A tryptophan on a helix of the target, an ABM domain-containing protein, lies amid aromatic and aliphatic side chains bordered by charged residues. This site is addressed here by a 122-residue nanobody. Every structure and effect described is a computed prediction, and none comes from a binding experiment.

Target sequence: MILEIRRYTLHPGQRETFIDFFEEVNRAALREAGMLVFGPMRDLDDPDKVHWFRAFESLEQRDAVKQAFYDGPVWAQEVEPLVMPLIAHFEASVVETTKGFEGFRETPDL

Starting nanobody: EVQLQASGGGFVQPGGSLRLSCAASGATPNFYYMGWFRQAPGKEREFVSAINIIFEDLHYYADSVKGRFTISRDNSKNTVYLQMNSLRAEDTATYYCAWINNRNFPTGPAYWGQGTQVTVSS

A model of the two together, with the target as the first chain:
């Protein structure tokens, strides 16, 4: 399994607004596009930072699903306008799970 | 006050490589992409590539350059690069860097810099 771990730094004072948008709009949009989505999670040291991740069966599937979503109208019309004004910085790690990875066994119903 | 400085053009043989750079200054609220367009003499300006300035892994290419050109960004320098490999005669054009306001890249609003000439000839 491939995980993409994403770490956003929001503009000062915007973290909770981003979390609200993520929980109300972004997470559902990503899941409807076929992504396994986990989060959001607050960084306990940096009050402006949020973590979340998504899972894919393979790098090939990751590329295909991401291309379809980010080329599509839901990103451009619904998600991009909500999140881009809030995000100051972005980092990501793309990792492969090990044989012993237990992870989250199912997407939480939040 | 928005300024875009493109550089790195030149003369190259077919199959060769060039790397273009675009340094940006000034703020452009609501412009979340930087990218490249090109214009050959007597032709309309066409989209080449764009990259999201926050999500550096979110990038787009014209079909004519996919697999040959790579766009990238250096956050610390506010600079966008275009690595052009396997160059062909039809890539000969003036290349313009731009701020692009959304992912509708052929026709969206943009701020343009001065162009840099790329000439591919045997």
């Amino acid at each position: 399994m491939i995980l993409e771990i994403r770490r956003y730094t929001l503009h000062p004072g915007q973290r909770e607004t981003f979390i609200d948008f993520f929980e109300e709009v972004n997470r559902a949009a990503l899941r409807e596009a076929g992504m396994l989505v986990f989060g959001p999670m607050r960084d306990l040291d940096d009050p402006d930072k949020v973590h979340w991740f998504r899972a894919f069966e393979s790098l090939e599937q990751r590329d295909a699903v991401k291309q379809a979503f980010y080329d599509g109208p839901v990103w451009a019309q619904e998600v991009e306008p909500l999140v881009m004004p809030l995000i100051a910085h972005f980092e990501a790690s793309v990792v492969e799970t090990t044989k012993g990875f237990e992870g989250f066994r199912e997407t939480p119903d939040l | 006050e928005v300024q875009l400085q493109a550089s790195g053009g030149g003369f190259v043989q077919p199959g060769g490589s060039l790397r273009l750079s675009c340094a940006a200054s000034g703020a452009t609220p609501n412009f979340y992409y930087m990218g490249w367009f090109r214009q050959a003499p007597g032709k309309e300006r066409e989209f080449v590539s764009a990259i999201n300035i926050i999500f550096e892994d979110l990038h787009y290419y014209a079909d004519s350059v996919k697999g040959r050109f790579t766009i990238s960004r250096d956050n610390s320098k506010n600079t966008v690069y275009l690595q052009m490999n396997s160059l062909r005669a039809e890539d000969t054009a003036t290349y313009y860097c731009a701020w692009i306001n959304n992912r509708n890249f052929p026709t969206g609003p943009a701020y343009w810099g001065q162009g840099t000439q790329v000439t591919v000839s045997s």

Residues are numbered sequentially along each chain, not by an antibody scheme. The tryptophan, W75, joins target Y8, M84, I87 and F90 around F55 of the binder's CDR2. In the same loop, I54 and L58 meet nonpolar side chains, while D57 faces a charged cluster. Binder Y32 and Y33 in CDR1 touch target M84 and E80, respectively. Binder Y60, in the framework, hydrogen-bonds to the backbone of target Y70, and binder R103, in CDR3, to that of target D71 and G72.

Each design is made from, and compared with, the best sequence so far, called the parent sequence.

## Design 1: L58F

The CDR2 mutation L58F is predicted to be strongly deleterious. In the parent sequence, the leucine rests against target Y70 and W75, whereas the mutant has no reliable binding pose. An aromatic ring might seem a natural partner for these residues, but the space probably suits a smaller, branched side chain. Leucine stays.

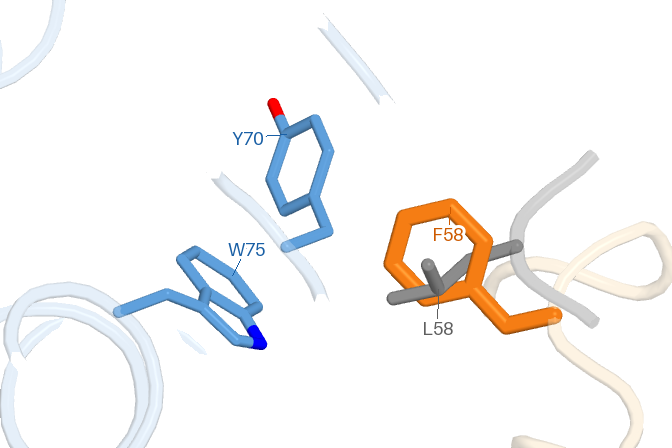
L58F beside target Y70 and W75, with the old side chain in gray, the new one in orange and target residues in blue. These views use one predicted model apiece and draw its polar contacts as dashes; some don't hold up in repeat predictions, and the text doesn't count them.

## Design 2: P29I

P29I, in CDR1, is also predicted to be strongly deleterious and is discarded. The proline makes no lasting contact with the target, so contacts do not explain why the mutant cannot be placed with confidence. Proline restricts the backbone and may help shape the loop that presents binder Y32 and Y33.

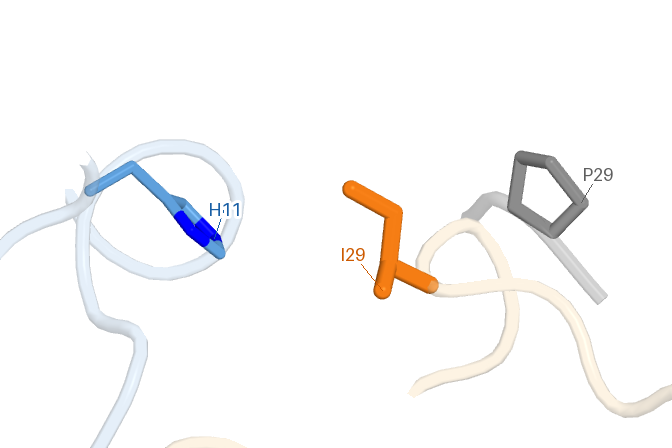
P29I, overlaid on the parent's pose, with target H11.

## Design 3: Y32L

A large deleterious effect is predicted for Y32L in CDR1. The tyrosine lies against target M84, and with leucine no dependable complex emerges. Methionine often associates favorably with aromatic rings, so nonpolar character alone may be insufficient here. The parent sequence stands.

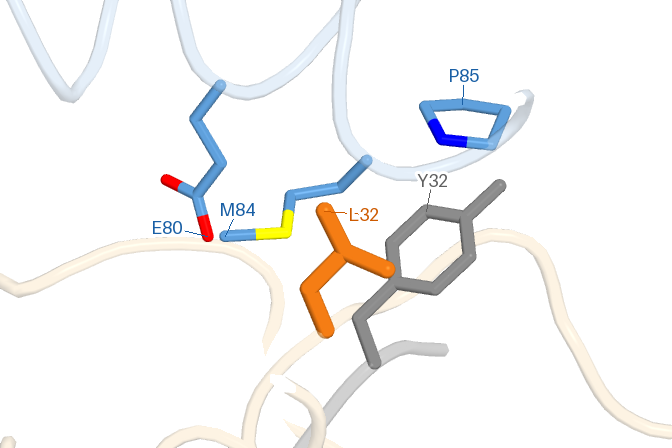
Y32L with target E80, M84 and P85.

## Design 4: Y32D

Aspartate at the same position, Y32D, is likewise predicted to be highly deleterious, and tyrosine is retained. The ring that meets target M84 is removed, and the binding mode becomes uncertain. Losing that ring could account for both this result and the last, although a carboxylate may also be repelled by target E80.

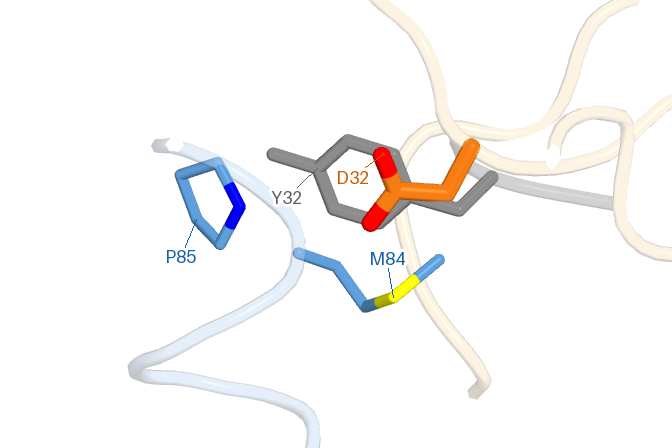
Y32D with target M84 and P85.

## Design 5: L58N

For L58N, the prediction is strongly deleterious. The leucine's packing against target Y70 and W75 gives way to an ill-defined complex. Asparagine is close to leucine in size, but its amide is costly to remove from water. Together with L58F, this suggests that both shape and hydrophobicity matter, and the leucine remains.

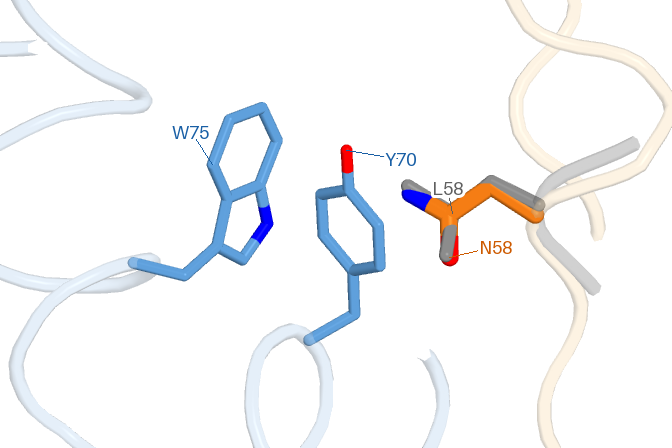
L58N with target Y70 and W75.

## Design 6: Y32M, Y33M, F55I and D57Q

Combining Y32M and Y33M in CDR1 with F55I and D57Q in CDR2 is predicted to be severely deleterious, and none is kept. In the parent sequence, the tyrosines engage target M84 and E80, the phenylalanine occupies the hydrophobic patch, and the aspartate forms salt bridges with target R6 and K66. Stripped of these rings and this charge, the nanobody has no convincing pose. Any of the losses could matter, and this design cannot separate them.

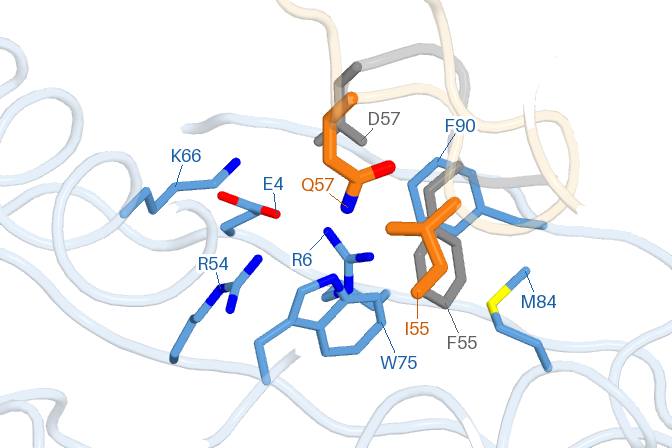
F55I and D57Q, overlaid on the parent's pose, with target E4, R6, R54, K66, W75, M84 and F90.

## Design 7: D57R

The charge reversal D57R is predicted to be strongly deleterious. Binder D57 pairs with target R6 and K66, although it also lies near the like charge of target E4. Arginine could complement the glutamate, yet the mutant yields no trustworthy pose. Repulsion from the basic residues probably dominates, perhaps compounded by bulk. Aspartate stays.

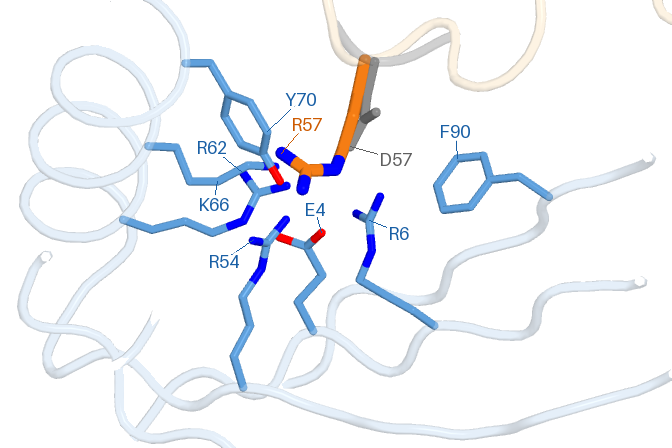
D57R, overlaid on the parent's pose, with target E4, R6, R54, R62, K66, Y70 and F90.

## Design 8: E56D

E56D, in CDR2, is predicted to be beneficial and enters the parent sequence. Both glutamate and aspartate only graze target F90, so their own contacts do not explain the gain. The shorter side chain keeps the charge with less flexibility and may help settle the loop between binder F55 and D57.

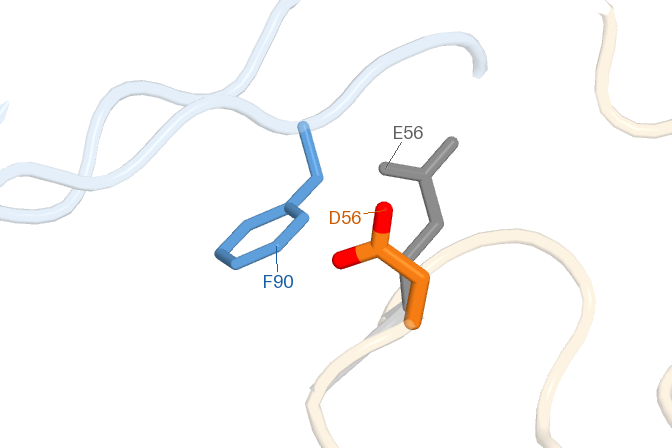
E56D with target F90.

## Design 9: D57E

Lengthening the neighboring acid, D57E, is predicted to be neutral. Glutamate preserves the salt bridges to target R6 and K66 and remains near E4, but loses the contact that aspartate now makes with target F90. Set beside D57R, this implies that negative charge matters more than exact length. The parent sequence keeps D57.

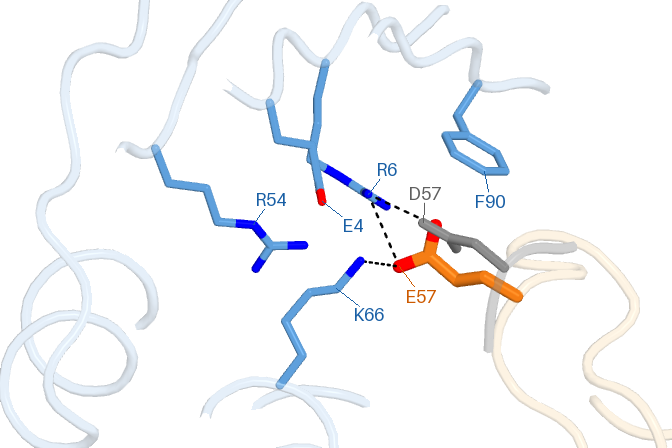
D57E with target E4, R6, R54, K66 and F90.

## Design 10: Y33Q

In CDR1, Y33Q has a strongly deleterious predicted effect and is dropped. Tyrosine both hydrogen-bonds to target E80 and lies against it, while the glutamine variant has no well-defined placement. An amide can also donate hydrogen bonds, but it probably cannot reproduce the reach and flat surface of the phenol ring.

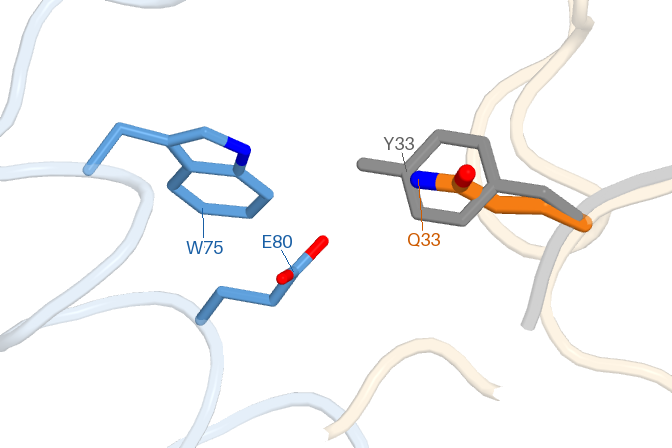
Y33Q, overlaid on the parent's pose, with target W75 and E80.

## Design 11: Y32P, Y33W, I54V and L58R

Together, Y32P, Y33W, I54V and L58R are predicted to be highly deleterious. They replace the tyrosines that meet target M84 and E80, shorten the isoleucine lying on target M84 and I87, and put a charge where leucine meets target Y70 and W75. No credible pose results. Lost packing or a distorted CDR1 is plausible, but no single mutation can be blamed. The parent sequence is unchanged.

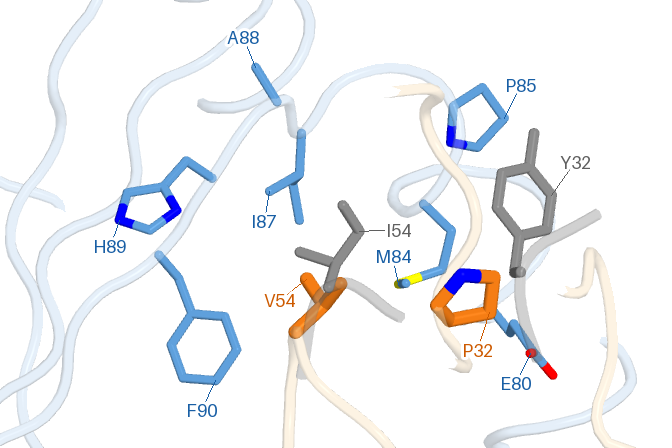
I54V and Y32P with target E80, M84, P85, I87, A88, H89 and F90.

## Design 12: R103S

The prediction for R103S, in CDR3, is beneficial. In the current parent sequence, arginine leans on target A76 and has a backbone hydrogen bond to target E80. Serine gives up the A76 contact, keeps the backbone bond and adds a side-chain hydrogen bond to E80. Its small hydroxyl group appears better placed for that carboxylate than the distant charge of arginine. The mutation is carried forward.

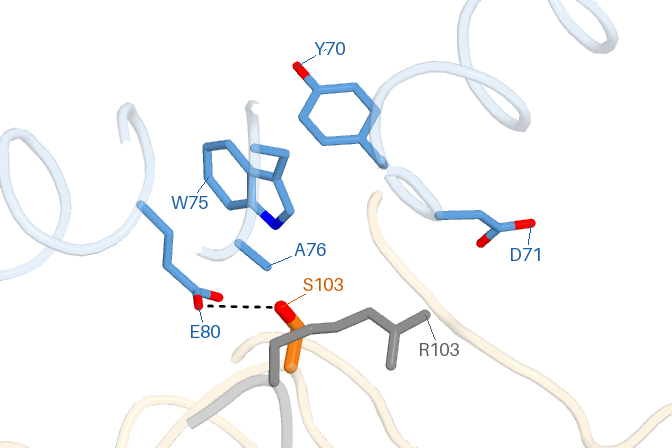
R103S with target Y70, D71, W75, A76 and E80.

## Design 13: I53V

I53V is predicted to be neutral and is not adopted at this step. Although the position adjoins binder I54 in CDR2, neither isoleucine nor valine touches the target consistently. The extra carbon of isoleucine seems to contribute little.

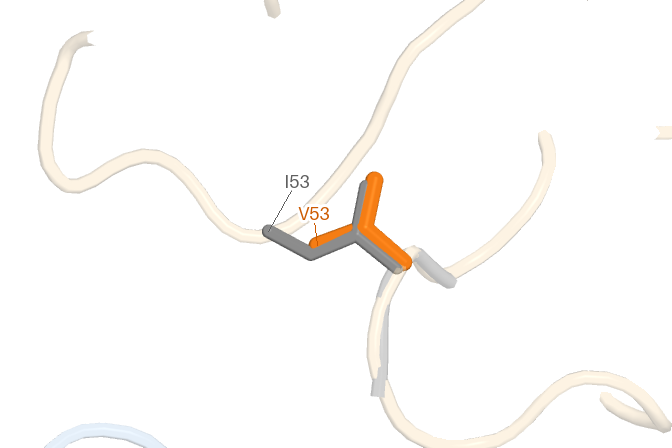
I53V, with no target residue near enough to be drawn.

## Design 14: F31Y

A neutral effect is predicted for F31Y in CDR1. Neither ring has a persistent partner on the target, and the added hydroxyl presumably gains nothing at the interface. The parent sequence retains phenylalanine.

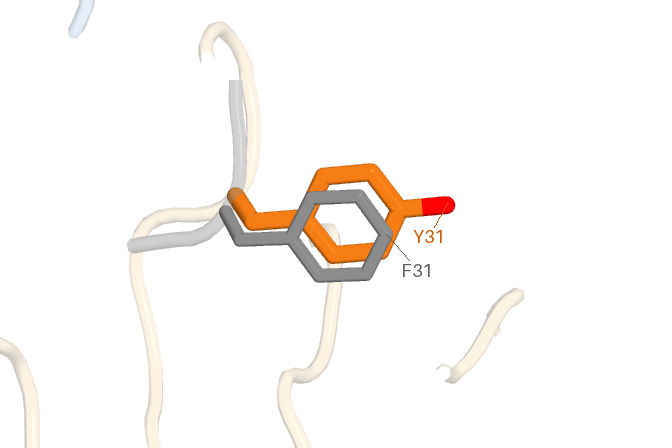
F31Y, with no target residue close enough to show.

## Design 15: T28D, I53V, P106G and P109A

As a group, T28D in CDR1, I53V in CDR2, and P106G and P109A in CDR3 are predicted to be beneficial, and all join the parent sequence. None of these positions holds a stable target contact before or after, so the gain is presumably indirect. Replacing the prolines may relax CDR3, and the aspartate alters surface charge. I53V is neutral alone, but the other mutations are not tested separately, so the credit belongs to the combination.

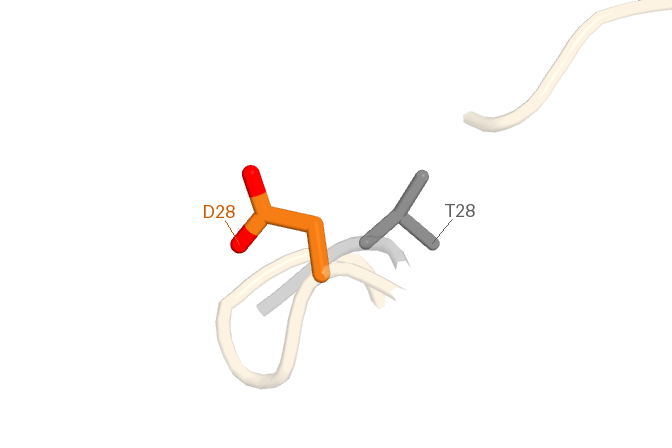
T28D, with no target residue near enough to appear.

## Design 16: N101P

N101P, in CDR3, is predicted to be neutral and is not kept. Neither residue engages the target steadily. Elsewhere, binder Y33 loses its packing against target E80, which suggests a small rearrangement with little net cost.

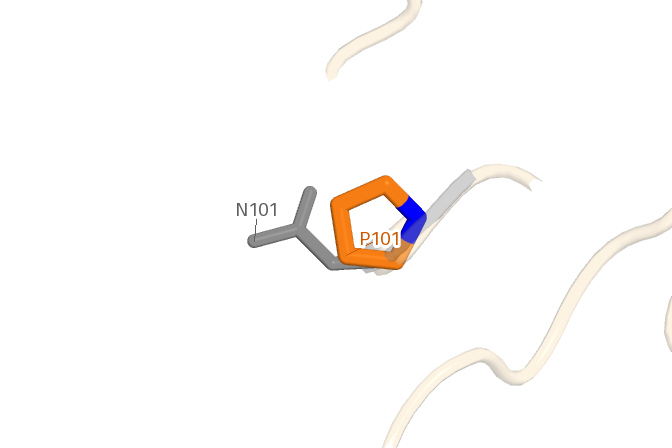
N101P, with no target residue within drawing range.

## What the predictions favor

Design 15 is the best overall and is predicted to be far better than the starting nanobody, with a confidently modelled interface. It carries T28D, I53V, E56D, R103S, P106G and P109A.

Final sequence: EVQLQASGGGFVQPGGSLRLSCAASGADPNFYYMGWFRQAPGKEREFVSAINVIFDDLHYYADSVKGRFTISRDNSKNTVYLQMNSLRAEDTATYYCAWINNSNFGTGAAYWGQGTQVTVSS

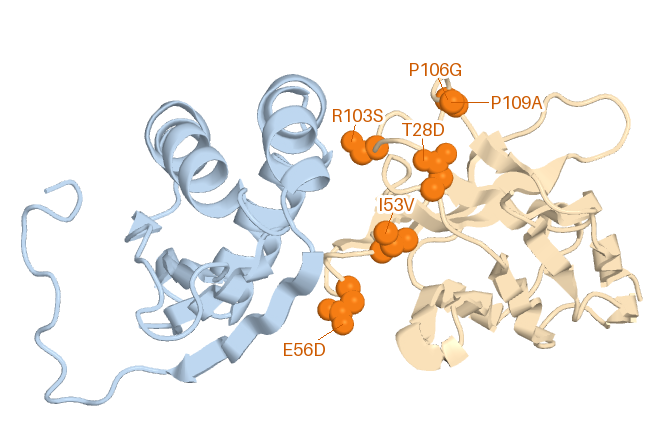
The final complex, with the target in pale blue, the binder in pale orange and side chains that differ from the start as orange spheres.

The predictions favor a hydrophobic center supplied by CDR2. Binder F55 sits among target Y8, W75, M84, I87 and F90, flanked by binder I54 on target M84 and I87 and binder L58 on target Y70 and W75. The case for I54 and F55 rests mainly on their contacts, since neither is mutated alone.

Around this center, the models favor tyrosines. Binder Y32 covers target M84 and P85, binder Y33 hydrogen-bonds to target E80, and binder Y60, which is never varied, hydrogen-bonds to target W75 and the Y70 backbone. Binder position 57 calls for an acid of either length facing target R6 and K66, and position 103 does better with a small hydroxyl directed at target E80.

The predictions argue against leucine or aspartate at binder position 32, glutamine at 33, arginine at 57, phenylalanine or asparagine at 58, and isoleucine in place of P29. They favor leaving the aromatic and aliphatic core intact and seeking gains at its rim and in the supporting loops.